The target is a DUF4871 domain-containing protein from Paenibacillus.

Target sequence: MRRYLTMILLTIFISSCGTNTQEPNLTKWEVSPLFVSGPYTMIGKEGRLGFIYSDNELSRFYPGKQQKYMWHFWGSDPQKSQAKLGKEVKVIAVSKTTGKEMELMKTKVMQSGSYYVQSEIWDNEPAFRVPSMMSLPSPGLWRLDVYIDDKLFDSVVVRVHKKA

Starting binder: QYTYYEYQADLFYTDYSEVLKKKYKIDVPIQTDVDHKKSMEYLLNVLKKKGLISDKDFKELMKLLKDKNIDDKGEDKFFKLLGKVLKELVKQ

Structure prediction before any mutation:
């Protein structure tokens, strides 16, 4: 039994050393949870970031399928929502399977707070929102690393489904 | 990437599409490849047909929507007026 544990630990070490030079992300390779915010279902981290998404045929990712997804962001630490106007949001997608990295979107924040009626139906209104058109090329788990003004903010993990 | 107009239009569709569908039976097109201005013109025409927008507001919004020389201030005026109209529909 101790020899099994030793070989398992050695295998884990070899696997870690066998990866490319990328630093491990603290985010687990697990599809991010769904949560409800106001009238919407979202995928991501409740109270921090997410985008409108339901696990159904309309919203699912399939290879090469381009679709609109509305990102929502809640108050970052000391920064107010107006301080994000003109800042750039960039999403870098990373494939778990291949390690492929690609820029999925890059957009300047052009609205903060609720300019619209949605503020009356949220207990915790998003600080700002960013529209996106996103497409992922291959099946499997993809980590969406979100940068605000070139600083990593957080990540969302999605599954790209195989077509039937 | 996104123009200012496209950014605001997508925010409005996101915020209002479910209420418009459920309360007023208005199906707003959400196709990603559809011209944003054509989709907006469709919405304005349906609001007018259903009596959900005043003639004054409809004419002003259509004038701004069709202005080929519109600048950032004109686009702000458009979305400010549109927001006023749609916000009132949701609260009714």
């Amino acid at each position: 039994m101790r020899r099994y544990l030793t070989m398992i630990l050695l295998t884990i070490f070899i696997s870690s050393c066998g990866t490319n030079t990328q630093e491990p992300n603290l985010t687990k390779w697990e599809v991010s949870p769904l949560f409800v915010s106001g009238p919407y279902t979202m995928i991501g981290k409740e109270g921090r970031l997410g985008f409108i998404y339901s696990d159904n045929e309309l919203s699912r990712f399939y290879p090469g399928k381009q679709q609109k997804y509305m990102w929502h962001f809640w108050g970052s630490d000391p920064q107010k929502s107006q301080a994000k106007l003109g800042k750039e949001v960039k999403v870098i997608a990373v494939s778990k399977t291949t390690g492929k990295e690609m820029e999925l979107m890059k957009t300047k924040v052009m609205q903060s707070g609720s300019y619209y009626v949605q503020s009356e139906i949220w207990d915790n209104e998003p600080a700002f929102r960013v529209p996106s058109m996103m497409s992922l090329p291959s099946p499997g788990l993809w980590r969406l690393d979100v940068y605000i003004d070139d600083k990593l903010f957080d990540s969302v993990v999605v599954r790209v489904h195989k077509k039937a | 990437q996104y123009t200012y107009y496209e950014y605001q239009a997508d925010l409005f569709y996101t915020d209002y599409s479910e209420v418009l569908k459920k309360k007023y039976k208005i199906d707003v097109p959400i196709q990603t490849d559809v011209d944003h201005k054509k989709s907006m013109e469709y919405l304005l025409n349906v609001l007018k047909k259903k009596g959900l927008i005043s003639d004054k507001d409809f004419k002003e919004l259509m004038k701004l929507l069709k202005d080929k020389n519109i600048d950032d201030k004109g686009e702000d005026k458009f979305f400010k007026l549109l927001g006023k109209v749609l916000k009132e529909l949701v609260k009714q």

Every structure and outcome here reflects how a computer model sees the interface, and none is a laboratory measurement.

## Step 1: Y2F and D15M

Binder loop residue Y2 rests on target P131 and S132. D15, in the binder's first helix, forms a salt bridge with target R129 and a backbone hydrogen bond to Q118. What do Y2F and D15M do together?

Prediction: The pair is expected to reduce affinity, so the starting design remains the template for further swaps. F2 keeps the same partners, while M15 trades the polar contacts for packing on target V117. Losing the salt bridge may matter, but neither swap is isolated.

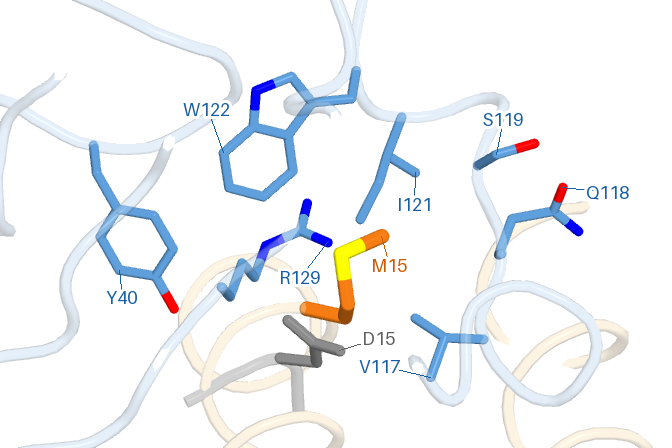
D15M near target V117, Q118 and R129, with the old side chain gray, the new one orange and target residues blue. Here and below, any dashes link polar atoms that lie close in one sampled model; the text counts only contacts that most of the models share.

## Step 2: V90W

V90, in the binder's fourth helix, has no lasting contact with the target. What happens with V90W?

Prediction: This swap is predicted to boost binding and enters the template. W90 lies against target I121, probably because its large ring system reaches a hydrophobic surface that valine cannot.

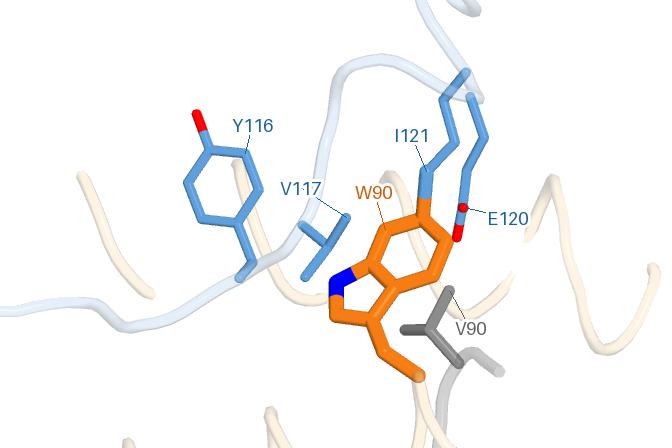
V90W with target Y116, V117, E120 and I121.

## Step 3: I30L

Binder loop residue I30 sits against target I52. How does I30L compare?

Prediction: It scores below the template and is dropped. L30 leaves I52 and only grazes target K68, while the backbone hydrogen bond between binder T32 and K68 disappears. Leucine is just as hydrophobic but branches farther out, which may unsettle the loop.

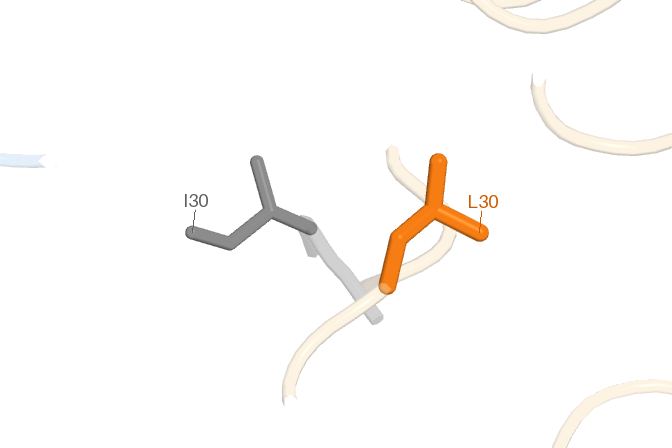
I30L, with the old binder laid onto the new pose and no target residue near enough to draw.

## Step 4: Y7L and D15Q

In the first helix, binder Y7 contacts target T107, V109, M110, V130 and P131 and hydrogen-bonds to the backbone of M110 and R129. Binder D15 touches target Y116 and pairs with R129. What follows from Y7L with D15Q?

Prediction: The variant is far less likely to bind, by the model, and is discarded. It cannot be placed reliably on the target. Removing the aromatic ring, its hydroxyl or the neighboring acid's charge could each contribute.

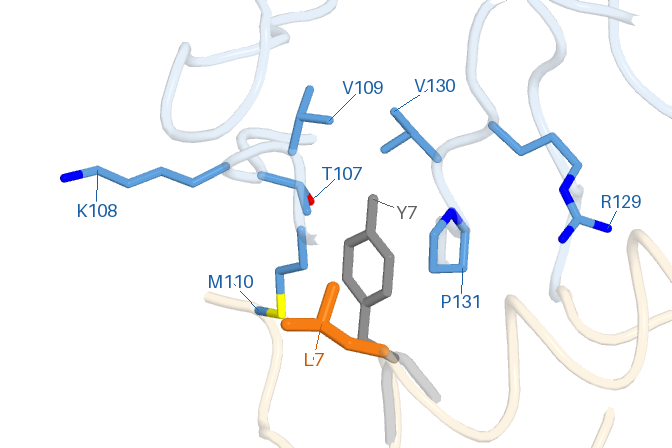
Y7L laid onto the earlier pose, with target T107, V109, M110, R129 and P131.

## Step 5: L11V and K22T

Along the first helix, binder L11 meets target M70, R129 and P131, and binder K22 meets target I121. What comes of L11V with K22T?

Prediction: Expected affinity falls sharply, and the template stands. V11 still touches M70 and R129 but not P131, and T22 has no stable partner. Both replacements are shorter and branch near the backbone, so they may fill the interface less well and weaken the helix.

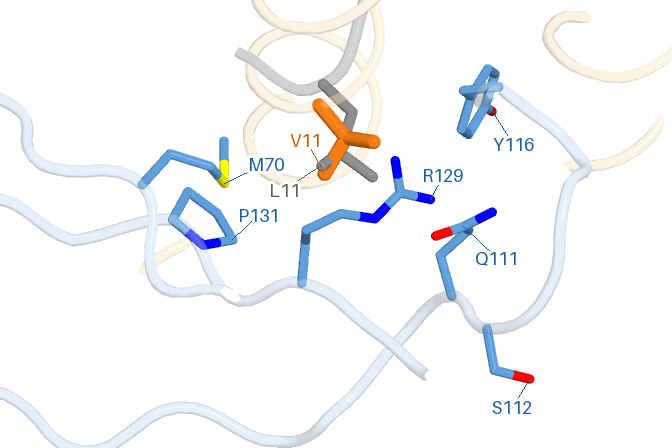
L11V with target M70, R129 and P131.

## Step 6: D10E, T14K and D15E

These binder positions share a face of the first helix. D10 contacts target P131 and forms a salt bridge with K68, T14 packs and hydrogen-bonds with target Y40, and D15 engages target Y116 and R129. How do D10E, T14K and D15E fare?

Prediction: Together they score far below the template and are rejected. The model finds no dependable binding arrangement. Longer side chains may crowd this face, and K14 could repel target R129, but their separate effects are unknown here.

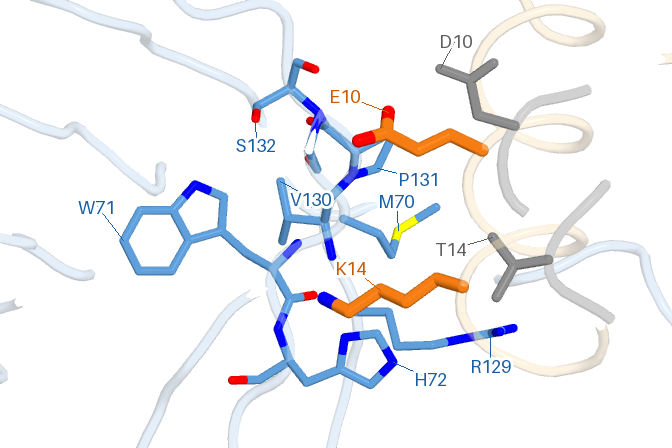
T14K and D10E laid onto the earlier pose, with target M70, H72, R129 and P131.

## Step 7: D15Y

Binder D15 touches target Y116 and holds its salt bridge with R129. What does D15Y do alone?

Prediction: Expected affinity is about the same, and the template is unchanged. The binder shifts, with Y15 lying against target Y40, H72, W122 and R129 and hydrogen-bonding to Y40, H72 and R129. These contacts may offset the lost charge pair, so an acid is apparently not essential here.

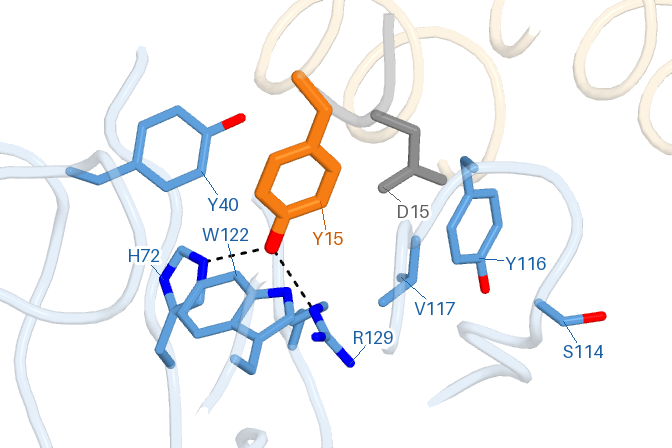
D15Y with target Y40, H72, W122 and R129.

## Step 8: D15E

Binder D15 still sits beside target Y116 and R129. What about D15E by itself?

Prediction: The swap is predicted to diminish binding greatly and is not kept. E15 retains the salt bridge and adds hydrogen bonds to target S114 and the backbone of Y116 and V117, so its own contacts do not explain the drop. Binder Y2, E18 and Q31 lose contacts, hinting that the longer acid disturbs the fit elsewhere.

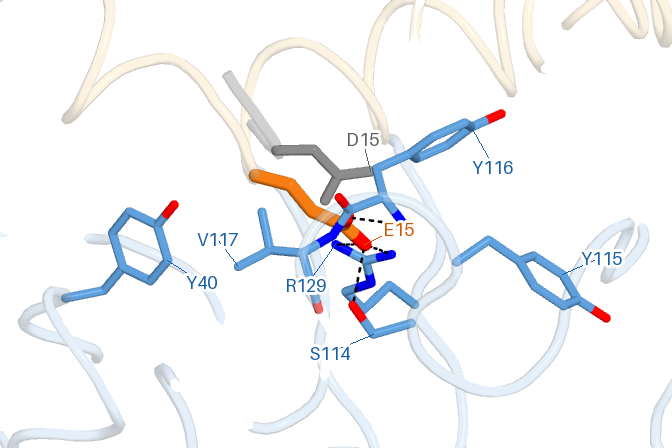
D15E with target S114, Y116, V117 and R129.

## Step 9: F12D and K87E

Neither F12 in the binder's first helix nor K87 in its fourth consistently touches the target in the template. What is the effect of F12D with K87E?

Prediction: By the model, binding becomes much less likely, and both swaps are abandoned. No trustworthy complex emerges, and the old contacts offer no explanation. The added negative charge or the loss of a ring might destabilize the binder itself.

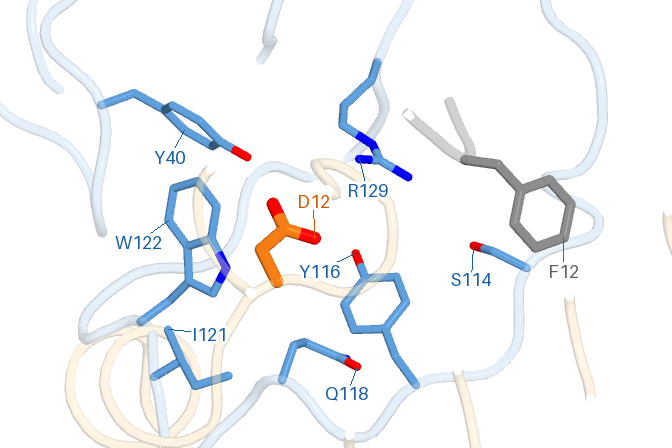
F12D laid onto the earlier pose, with target S114, Y116, W122 and R129.

## Step 10: E18Y

Binder E18, in the first helix, lies against target P39 and W122 and hydrogen-bonds to W122. How does E18Y perform?

Prediction: It is expected to enhance affinity and is carried forward. Y18 packs against target P39 and Y40 and makes a backbone hydrogen bond to Y40, while binder V19 gains target I121. A ring probably suits this proline and aromatic patch better than a carboxylate does.

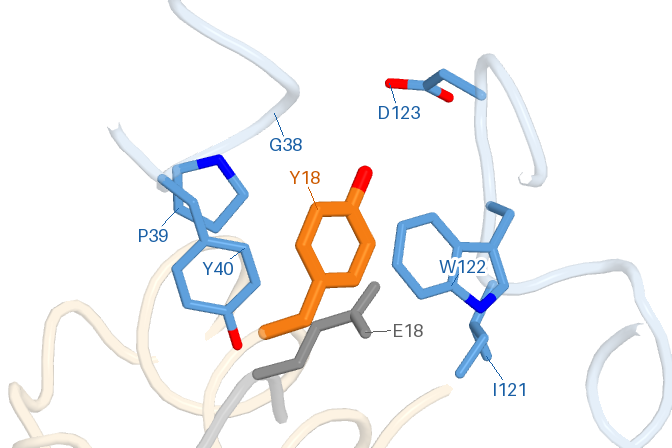
E18Y with target P39, Y40, I121 and W122.

## Step 11: T14D and W90V

Binder T14 packs and hydrogen-bonds with target Y40, while binder W90 covers target E120 and I121. What happens with T14D plus the reversal W90V?

Prediction: The result scores well below the template, which keeps T14 and W90. D14 gains contact with target M70, a hydrogen bond to H72 and a salt bridge with R129, but stops packing against Y40. V90 only brushes E120. Given step 2, losing tryptophan probably accounts for some of the decline, leaving the effect of T14D uncertain.

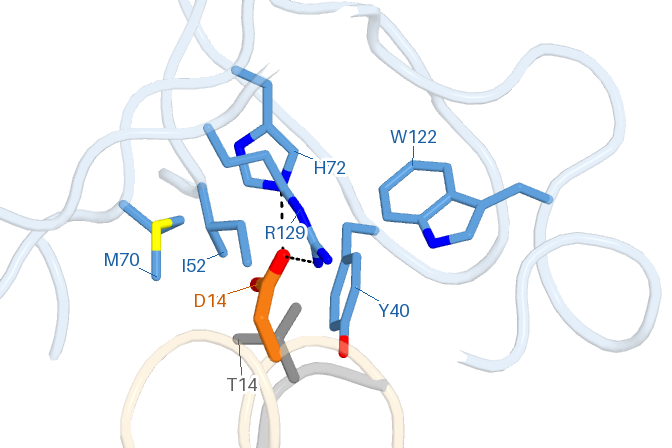
T14D with target Y40, M70, H72 and R129.

## Step 12: S17I

Binder S17, in the first helix, hydrogen-bonds to target Y40. What does S17I change?

Prediction: It scores level with the template, so serine stays. I17 leans on Y40 instead of bonding to it. Tyrosine offers both a hydroxyl and a ring, and the two kinds of contact seem roughly interchangeable here.

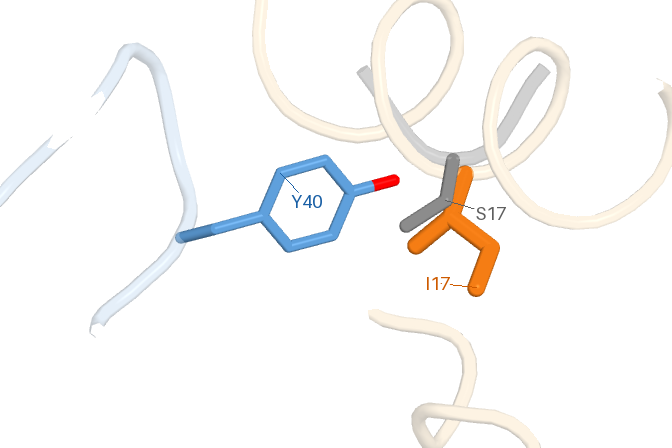
S17I beside target Y40.

## Step 13: Y7F

Binder Y7 nestles among target T107, V109, M110, V130 and P131, with hydrogen bonds to the backbone of M110 and R129. What does Y7F do?

Prediction: The model finds it less likely to bind, and tyrosine is retained. F7 preserves most of the packing but loses V109 and the hydrogen bonds. The missing hydroxyl is the likely cause.

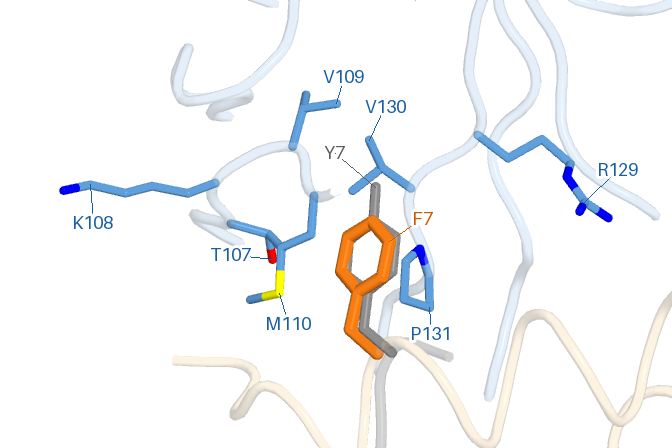
Y7F with target T107, V109, M110, R129 and P131.

## Step 14: K21I and G83S

Binder K21, in the first helix, rests on target P39. Binder G83, in the fourth, just skims target Y116. How do K21I and G83S fare?

Prediction: The pair is predicted to boost binding, and both join the template. I21 stays on P39, and S83 makes no persistent target contact. Isoleucine may suit the nonpolar proline, or replacing glycine may steady the helix, but the contacts do not settle which.

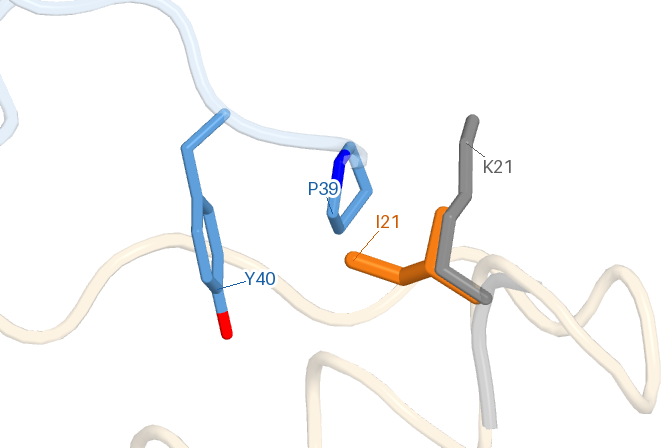
K21I with target P39 and Y40.

## Step 15: I30P, H36Y and E75K

Binder loop residue I30 touches target I52, H36 in the second helix grazes target K68, and E75 in the fourth has no regular partner. What results from I30P, H36Y and E75K?

Prediction: The trio scores above the template and is adopted. P30 contacts both I52 and target L58, while Y36 and K75 remain about as uninvolved as their predecessors. Binder E6 gains a salt bridge with K68. Proline may hold the loop in a useful shape, though no swap can be credited alone.

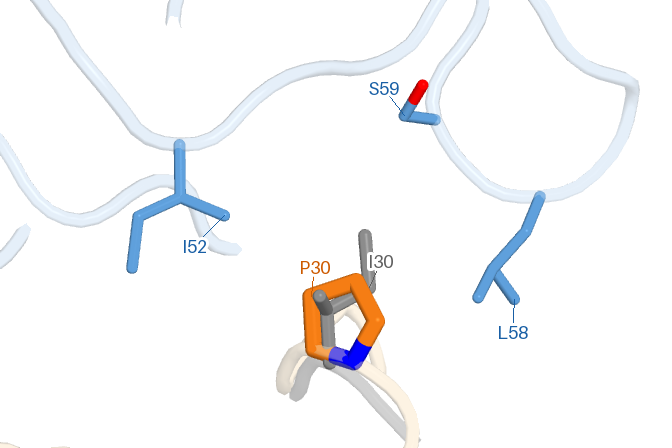
I30P with target I52, L58 and S59.

## Step 16: Y7V

Binder Y7 contacts target T107, V109, M110 and P131 and still bonds to the backbone of M110 and R129. What happens with Y7V?

Prediction: The swap is expected to reduce affinity severely and is set aside. V7 reaches only M110 and P131, without the hydrogen bonds. Alongside Y7F, this suggests that both the ring and the hydroxyl matter.

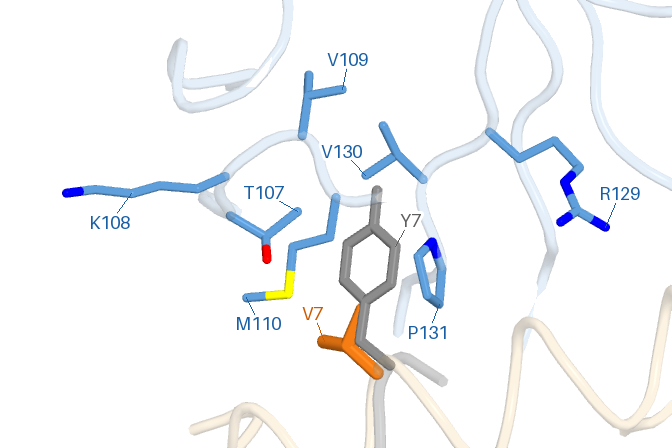
Y7V with target T107, V109, M110, R129 and P131.

## What the predictions favor

The best design comes from step 15 and carries E18Y, K21I, I30P, H36Y, E75K, G83S and V90W. It scores far above the start, with a confidently predicted interface.

Final binder: QYTYYEYQADLFYTDYSYVLIKKYKIDVPPQTDVDYKKSMEYLLNVLKKKGLISDKDFKELMKLLKDKNIDDKGKDKFFKLLSKVLKELWKQ

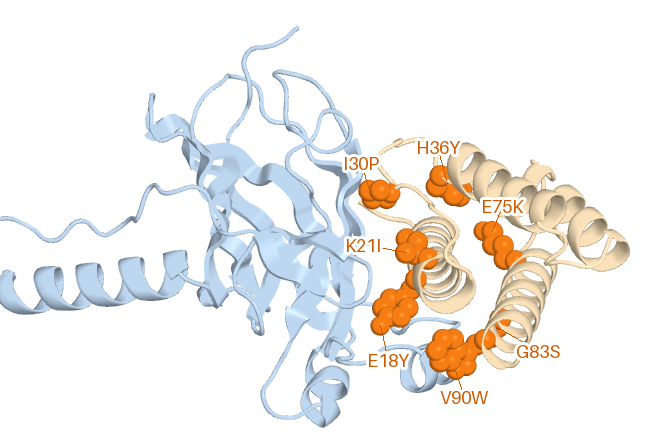
The final complex, with the target pale blue, the binder pale orange and side chains that differ from the start as orange spheres.

The binder's first helix carries most of the modelled interface. The predictions favor tyrosine at position 7, with packing around target M110 and P131 and hydrogen bonds to the target backbone. The best design also keeps binder L11 against target M70, T14 against target Y40, and the short acids D10 and D15 paired with target K68 and R129. Of these, only position 15 is varied alone, and it tolerates tyrosine in a shifted pose.

Farther out, aromatic side chains are favored at binder position 18, against target P39 and Y40, and at position 90, against target I121. Position 17 accepts serine or isoleucine. Binder I21 on target P39 and P30 on target I52 and L58 are supported only as parts of combined swaps.

The predictions argue against removing the hydroxyl or ring from binder Y7, lengthening D15 to glutamate, or putting leucine at position 30. Shortening L11 and K22 together, or adding acids at both 12 and 87, also fares poorly. Matching charge or hydrophobicity is not enough, since side-chain length and shape appear to matter too.